# Reading side chains at a minibinder's interface with a DUF3124 protein

The target, a bacterial DUF3124 domain-containing protein: MKLYPYILAIAVIFLASCQSTNISPKSQPDSIQATPVQKIVTLDKNFKIASGQTIYVPVYSHIYHHNKQEIFELAVTLSIRNTDLTNPIVITSVRYYNSEGKLIKQYLERPIQLDALASTDFFINRNDTSGGLGANFIVEWVAQTEISEPIVEAVMIGTDFQQGISFISPGRAIKSQNNDKRSSLK

The starting minibinder, 69 residues long: QDIFDLYQEYLRVADENRGKGNAADVALFRRMRAEDPELFEAFVEFMSSFARVYGTGFDEAYAAFEAAQ

Computed backbone of the complex, before any changes:
């Protein structure tokens, strides 16, 4: 009879110890933590722009499911990819607007350099429906050289109990600037 | 403070005043020039190189600012 109380007390202590002895202090770094550090740049008067674009990326924070009263929430990943083999670009703006054209968030506190073939990404949680069906990213980049045009696109992903959907929204350059005035000589 | 700080402030003012003409832009440019004329000149050069595309009204706002000086 006296032995059972001690066994139960020991078991309770071990259960509490198991909860408190979580070995996660050395949890492995995830792939996001392995992403290269963003290169911060300073724009000054010596930064001579040779090319650049303003890119519009359609985004859906949710879509309609069975009818307009039933929504399917989506997570959004925006990627910006320098396709140039040799020259860097500088990202100067990443802004998220809702379906009414109101700014929700500015993602850049500083300009970011993307070296040749480098990329960066931005994420909107599935539970964030503030954008709507007509949301967008505005991405602006500049380069000091002519470069291969960057690829900017968003991936929307939604999952439920039984299935998932994913689709890509390609960005479209709505403005392009090339400061090299190329005139045709006759 | 650098060109990027001025650029972000211009974008904020442009977003806040869409469809309201150039008065806010002119006031902003006046403050920028008064505060640091050399930085403002560099910012204008930056804007004329690229952000003319985004801020479709930058050239018009800058022209209005110069006319008001």
């Amino acid at each position: 009879m006296k032995l059972y109380p001690y066994i139960l007390a020991i078991a309770v202590i071990f259960l509490a110890s198991c909860q408190s002895t979580n070995i996660s202090p050395k949890s492995q770094p995830d792939s996001i933590q392995a992403t290269p550090v963003q290169k911060i740049v300073t724009l000054d008067k010596n930064f001579k722009i040779a090319s650049g674009q303003t890119i519009y990326v359609p985004v859906y924070s949710h879509i309609y499911h069975h009818n307009k009263q039933e929504i399917f929430e989506l997570a959004v990943t925006l990627s910006i990819r320098n396709t140039d083999l040799t020259n860097p670009i500088v990202i100067t703006s990443v802004r998220y607007y809702n379906s009414e054209g109101k700014l929700i968030k500015q993602y850049l506190e500083r300009p970011i350099q993307l070296d040749a073939l480098a990329s960066t990404d931005f994420f909107i949680n599935r539970n964030d429906t503030s954008g709507g069906l007509g949301a967008n990213f505005i991405v602006e980049w500049v380069a000091q050289t002519e470069i291969s045009e960057p690829i900017v696109e968003a991936v929307m992903i939604g999952t439920d109990f039984q299935q998932g959907i994913s689709f890509i929204s390609p960005g479209r350059a709505i403005k392009s600037q090339n400061n090299d005035k190329r005139s045709s000589l006759k | 403070q650098d060109i990027f700080d001025l650029y972000q402030e211009y974008l904020r003012v442009a977003d806040e005043n869409r469809g309201k003409g150039n008065a806010a832009d002119v006031a902003l440019f006046r403050r920028m020039r008064a505060e640091d004329p050399e930085l403002f000149e560099a910012f204008v050069e930056f804007m004329s190189s690229f952000a003319r595309v985004y801020g479709t009204g930058f050239d018009e706002a800058y022209a209005a600012f110069e006319a008001a000086q």

The site spans several target strands and their neighboring loops. The binder's helix 1 lies along target T92, R95, Y97 and the loop from L108 to P111. Helix 3 meets the target's hydrophobic L43, I49 and V142, and both helices reach target E140.

All structures and binding effects here are computed rather than measured, so they may be mistaken. Each variant is made from, and compared with, the best design so far, called the reference.

## Along helices 1 and 3

What does S49Q do, given that the binder's serine rests against target I49 and makes a backbone hydrogen bond to target Q177? The swap is predicted to improve binding and enters the reference. Glutamine touches target K48 and I49 and hydrogen-bonds to the I49 backbone, so its longer reach probably helps anchor it to this loop.

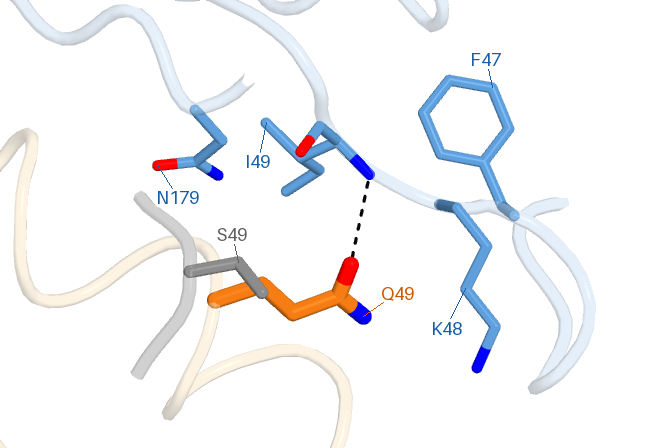
S49Q, with the old side chain in gray, the new one in orange, and target F47, K48, I49 and N179 in blue. Only one of the repeated predictions is pictured each time, with dashes for its possible hydrogen bonds; a bond that most other predictions lack is treated as absent in the text.

Binder L11 leans on target R95, so how does L11E fare? It ranks about the same, and leucine stays. Glutamate forms a salt bridge with target R95 and a hydrogen bond to S93, but sits near the target's E140. Repulsion between the acids may cancel the gains.

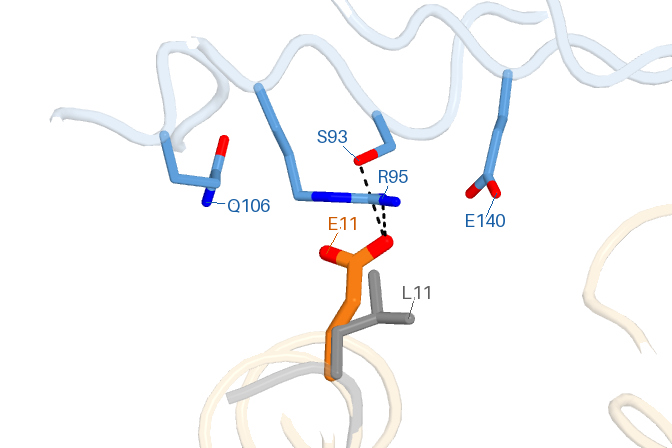
L11E among target S93, R95, Q106 and E140.

What if D2E and R18F together replace the binder's D2, which pairs with target R110, and its R18, which hydrogen-bonds to the backbone of target G101? The variant ranks far lower. It cannot be placed reliably on the target, so contacts cannot explain the drop or single out either swap.

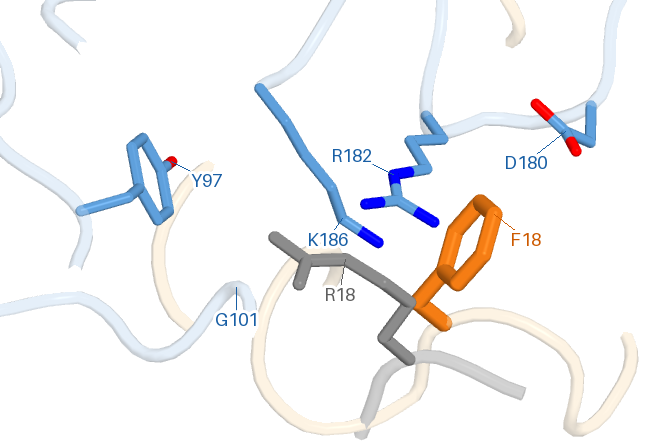
R18F near target Y97 and G101.

Binder V53 contacts target G52, Q53 and Q177, while binder G55 just grazes target K175. What comes of combining V53G and G55E? The pair is expected to hurt. E55 gains a salt bridge with target K175, but G53 hardly reaches the target. Lost packing or a looser helix could be responsible, though neither swap is tested alone.

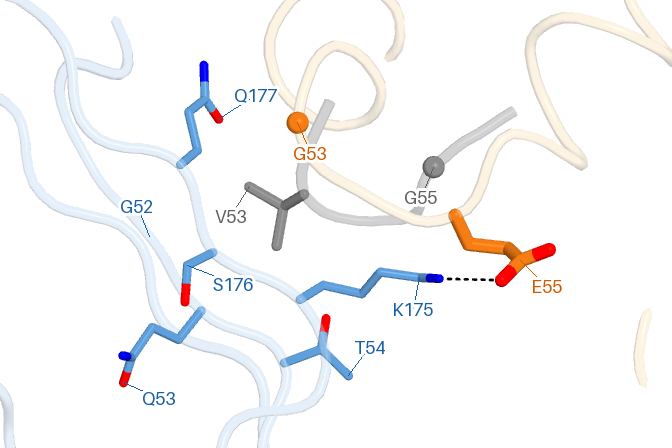
V53G and G55E beside target G52, Q53, K175 and Q177.

The binder's F4 nestles against target T92, E109, R110 and P111, and its F46 against target L43, F47 and I49. How do F4M and F46Y fare together? They are predicted to impair binding severely. No dependable placement emerges, so there are no new contacts to read. Removing one ring and adding a hydroxyl among hydrophobic neighbors are both possible causes.

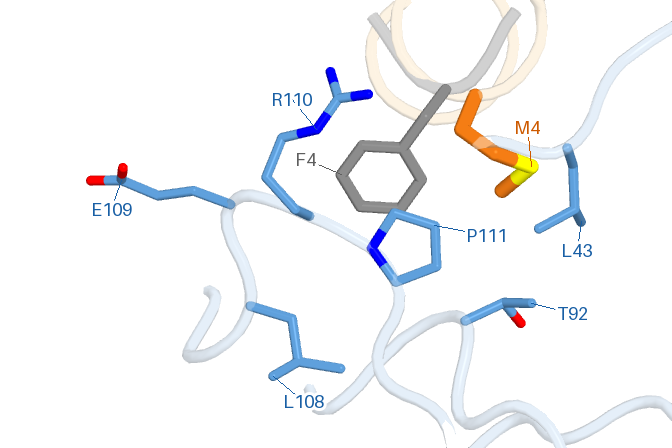
F4M near target T92, E109, R110 and P111.

How does G55E, at the glycine skimming target K175, do alongside F50W, which replaces a binder ring seated against target I49 and V142? This combination ranks worse. Tryptophan keeps those partners, and E55 again pairs with target K175. The larger ring may fit less well, or losing the flexible loop glycine may cost something in both variants carrying G55E.

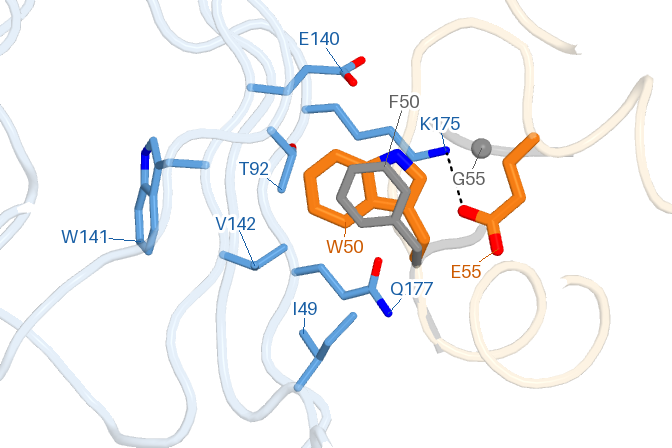
F50W and G55E with target I49, V142 and K175.

## The loop after helix 1

What happens with R18A alone, at the binder arginine that hydrogen-bonds to the backbone of target G101? The swap is predicted to diminish binding. Alanine makes no lasting contact, and farther away binder Y54 parts from target E140. A methyl group is probably unable to tether this edge of the interface as the long, polar arginine does.

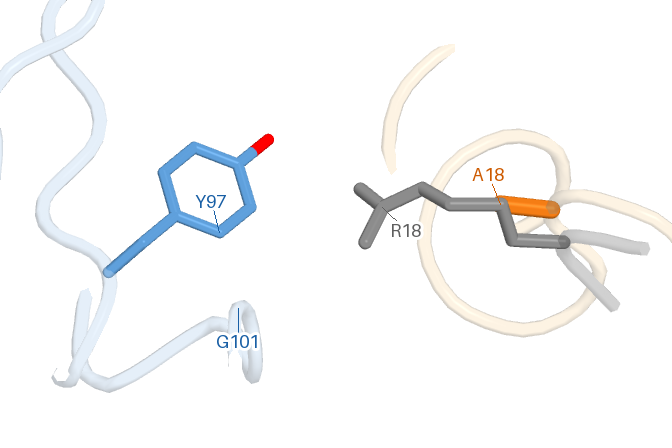
R18A near target Y97 and G101.

## Helix 3 and its neighbors

Binder E45 has no persistent partner in the reference, so what does E45I bring? The ranking hardly moves, and glutamate is kept. Isoleucine only brushes target K45, presumably burying too little surface to matter.

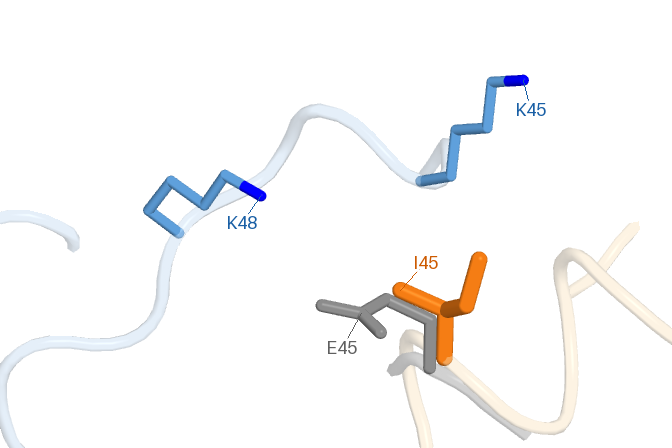
E45I beside target K45 and K48.

The binder's Y54 lies against target E140, and its backbone hydrogen-bonds to target K175. Where does Y54Q land? It ranks far higher and becomes the reference. Glutamine settles against target G52, Q53 and T54. Binder Y7 gains a hydrogen bond to target T92 and contact with S93, while binder V53 takes over from F50 in touching target I49. The slimmer side chain seems to let both helices sit more snugly.

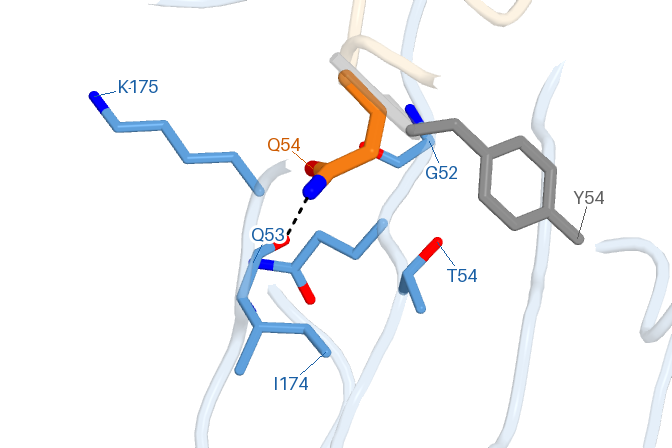
Y54Q near target G52, Q53 and T54, with the old binder laid onto the new pose.

With binder Q54 now against target G52, Q53 and T54, and binder E60 lacking a regular partner, what do Q54W and E60Y do? Together they rank far worse. Tryptophan lies on target E140 and V142 instead, Y60 finds no stable contact, and binder Y7 loses its newly gained interactions. Bulk at position 54 is the likelier cause, although the swaps are not separated.

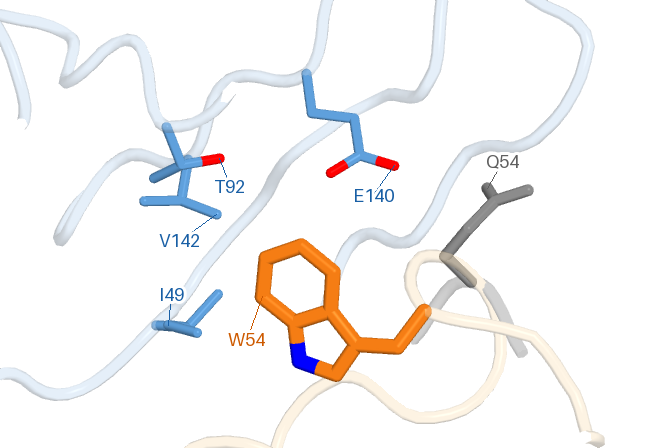
Q54W near target E140 and V142, with the old binder laid onto the new pose.

Binder Q49 touches target I49 and, in this reference, hydrogen-bonds to the backbones of target F47 and I49. What follows from Q49F? It is expected to hurt a great deal. The ring spreads over target I49, A50, S51 and Q177, the binder shifts, and its Y7 leaves target T92 and S93. Phenylalanine cannot supply the amide's hydrogen bonds, and making room for it may displace helix 1.

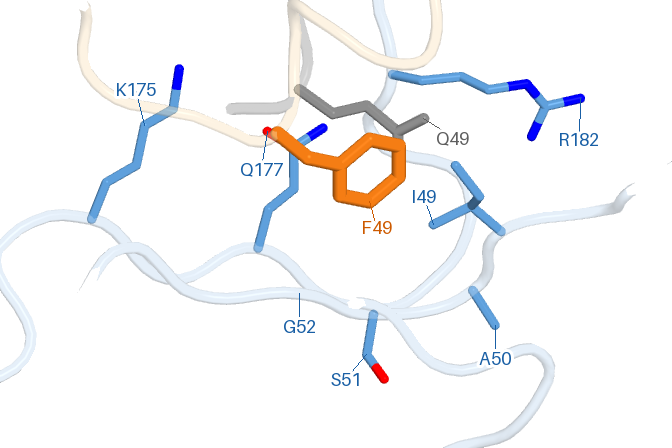
Q49F beside target I49, A50, S51 and Q177, with the old binder laid onto the new pose.

## The face of helix 1

How does D15L play out, when the binder's aspartate forms a salt bridge with target R95 and a hydrogen bond with Y97? The variant ranks lower. Leucine still touches target Y97 but makes neither polar interaction, and binder Y7 loses its hydrogen bond to target T92. This spot appears to need charge and hydrogen bonding as well as packing.

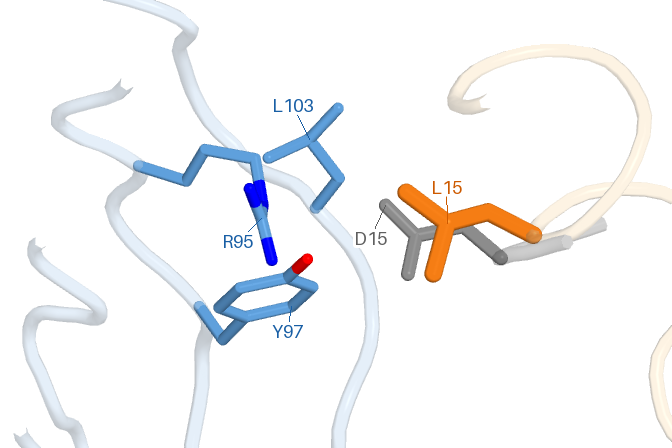
D15L with target R95, Y97 and L103.

Binder F4 sits among target L43, T92, E109, R110 and P111, whereas binder A14 has no consistent contact. What is the effect of F4Y with A14R? The pair is predicted to boost binding, and both swaps join the reference. Tyrosine retains most of the ring's packing and adds a hydrogen bond to the backbone of target T92, while R14 only skims target E140. The new bond is a plausible explanation, but a contribution from arginine cannot be excluded.

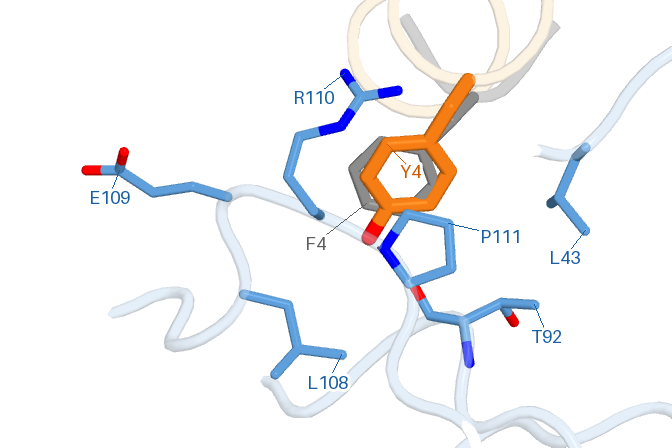
F4Y among target T92, E109, R110 and P111.

What about R12K, at a binder arginine that scarcely meets target R95? Predicted binding is essentially unchanged, so arginine remains. Lysine holds no lasting contact, suggesting that this position contributes little to the interface.

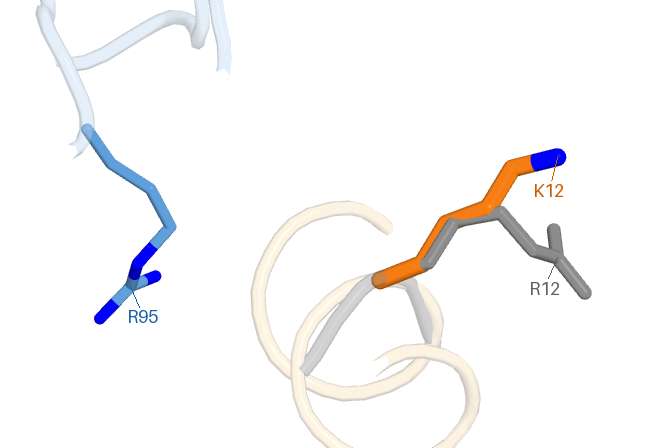
R12K near target R95.

## The end of helix 3, helix 4 and the N-terminus

Binder Q54 now rests on target T54 and hydrogen-bonds to it. How does Q54Y behave in this setting? It is predicted to diminish binding sharply. Tyrosine touches target T54 and E140 without that hydrogen bond, and binder Y7 slips off target S93. Along with the tryptophan variant, this suggests that large rings fit poorly here.

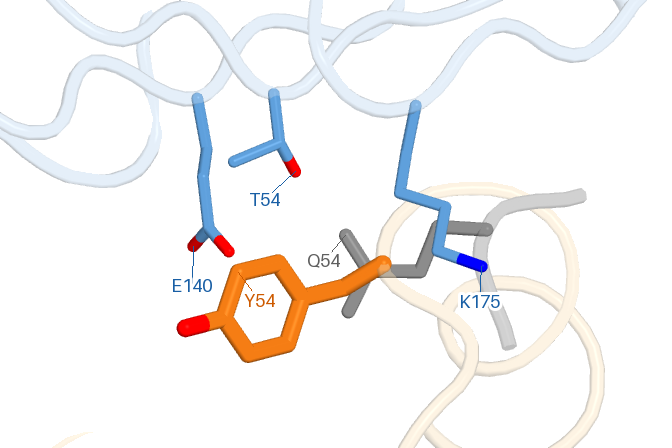
Q54Y near target T54, E140 and K175, with the old binder laid onto the new pose.

The binder's V53 meets target I49, S51 and G52, and its E60 is still unpaired. Where do V53L and E60R place the design? It ranks roughly level, and neither swap is kept. Leucine holds on to target I49 and S51, and R60 just grazes target N178. Similar hydrophobic packing may explain the tie, though a few contacts change elsewhere, including loss of the bond from binder R18 to target G101.

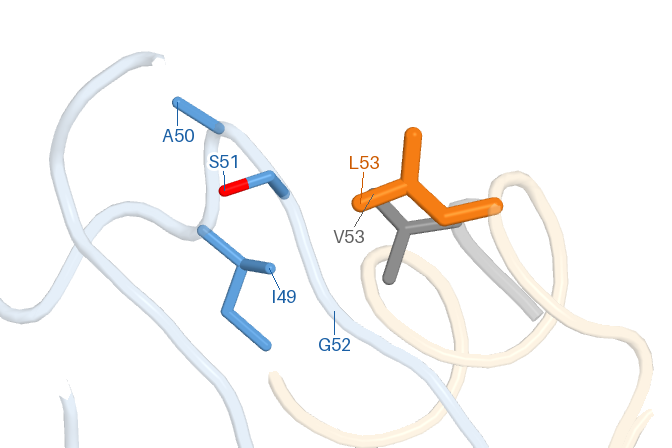
V53L beside target I49, A50, S51 and G52.

What does D2M do at the binder aspartate that forms a salt bridge with target R110? It is expected to make little difference, and the reference stands. Methionine finds no steady partner, and binder D5 also loses its bridge to target R110. These charge pairs may be too exposed to water to count for much.

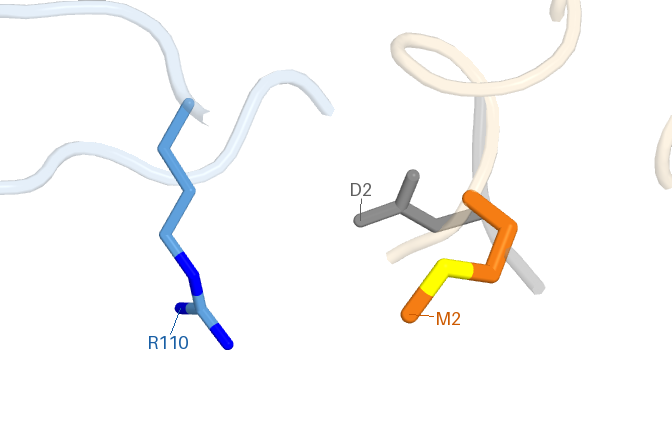
D2M near target R110.

How do V53I and D59E fare, replacing the binder valine on target I49, S51 and G52 and a helix 4 aspartate with no regular contact? The variant ranks far lower. Isoleucine lies along target G52, Q53, T54 and Q177, making a backbone hydrogen bond to T54, while E59 remains unengaged. The binder shifts and its Y7 loses target T92 and S93. Isoleucine's shape may force that movement, but its effect is not isolated from D59E.

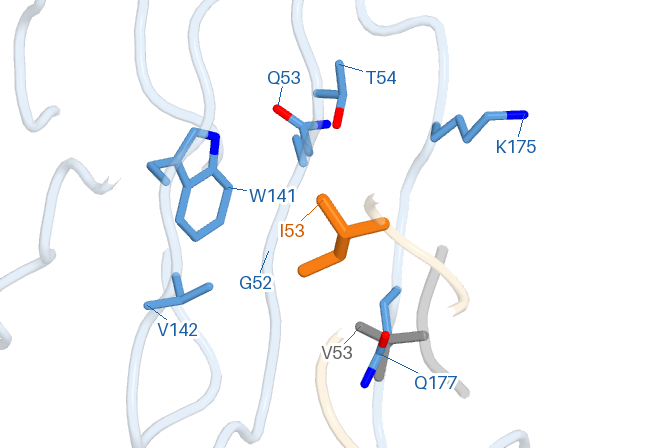
V53I near target G52, Q53, T54 and Q177, with the old binder laid onto the new pose.

## The whole interface

The best design overall carries F4Y, A14R, S49Q and Y54Q. It ranks far higher than the start, and its interface is predicted with confidence.

Its sequence: QDIYDLYQEYLRVRDENRGKGNAADVALFRRMRAEDPELFEAFVEFMSQFARVQGTGFDEAYAAFEAAQ

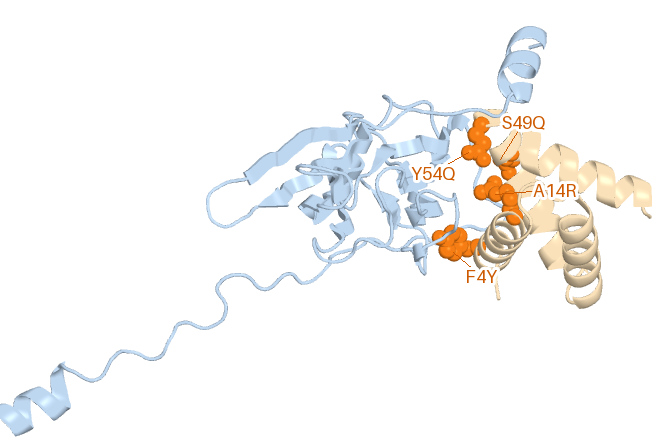
The final complex, with the target in pale blue, the binder in pale orange and the side chains that differ from the start as orange spheres.

On the binder's helix 1, the predictions favor a ring at position 4 against target T92 and the E109 to P111 loop, with tyrosine, tested only alongside A14R, doing best. They favor aspartate at 15 for target R95 and Y97, and arginine at 18 to reach the backbone of target G101. Binder Y7 is never swapped, but its contacts with target T92 and S93 fade in several lower-ranked variants.

On helix 3, they favor glutamines at 49 and 54, slender hydrogen-bonding side chains suited to the target's I49 backbone and T54. Binder F46, F50 and a valine or leucine at 53 supply hydrophobic packing around target L43, I49 and V142. The swaps tried singly at binder positions 2, 11, 12 and 45 matter little, and no variant that adds a salt bridge ranks higher. The predictions argue against large rings at 49 or 54, against stripping the polar groups from 15 or 18, and against changes on helix 3 that draw helix 1 away from target T92 and S93.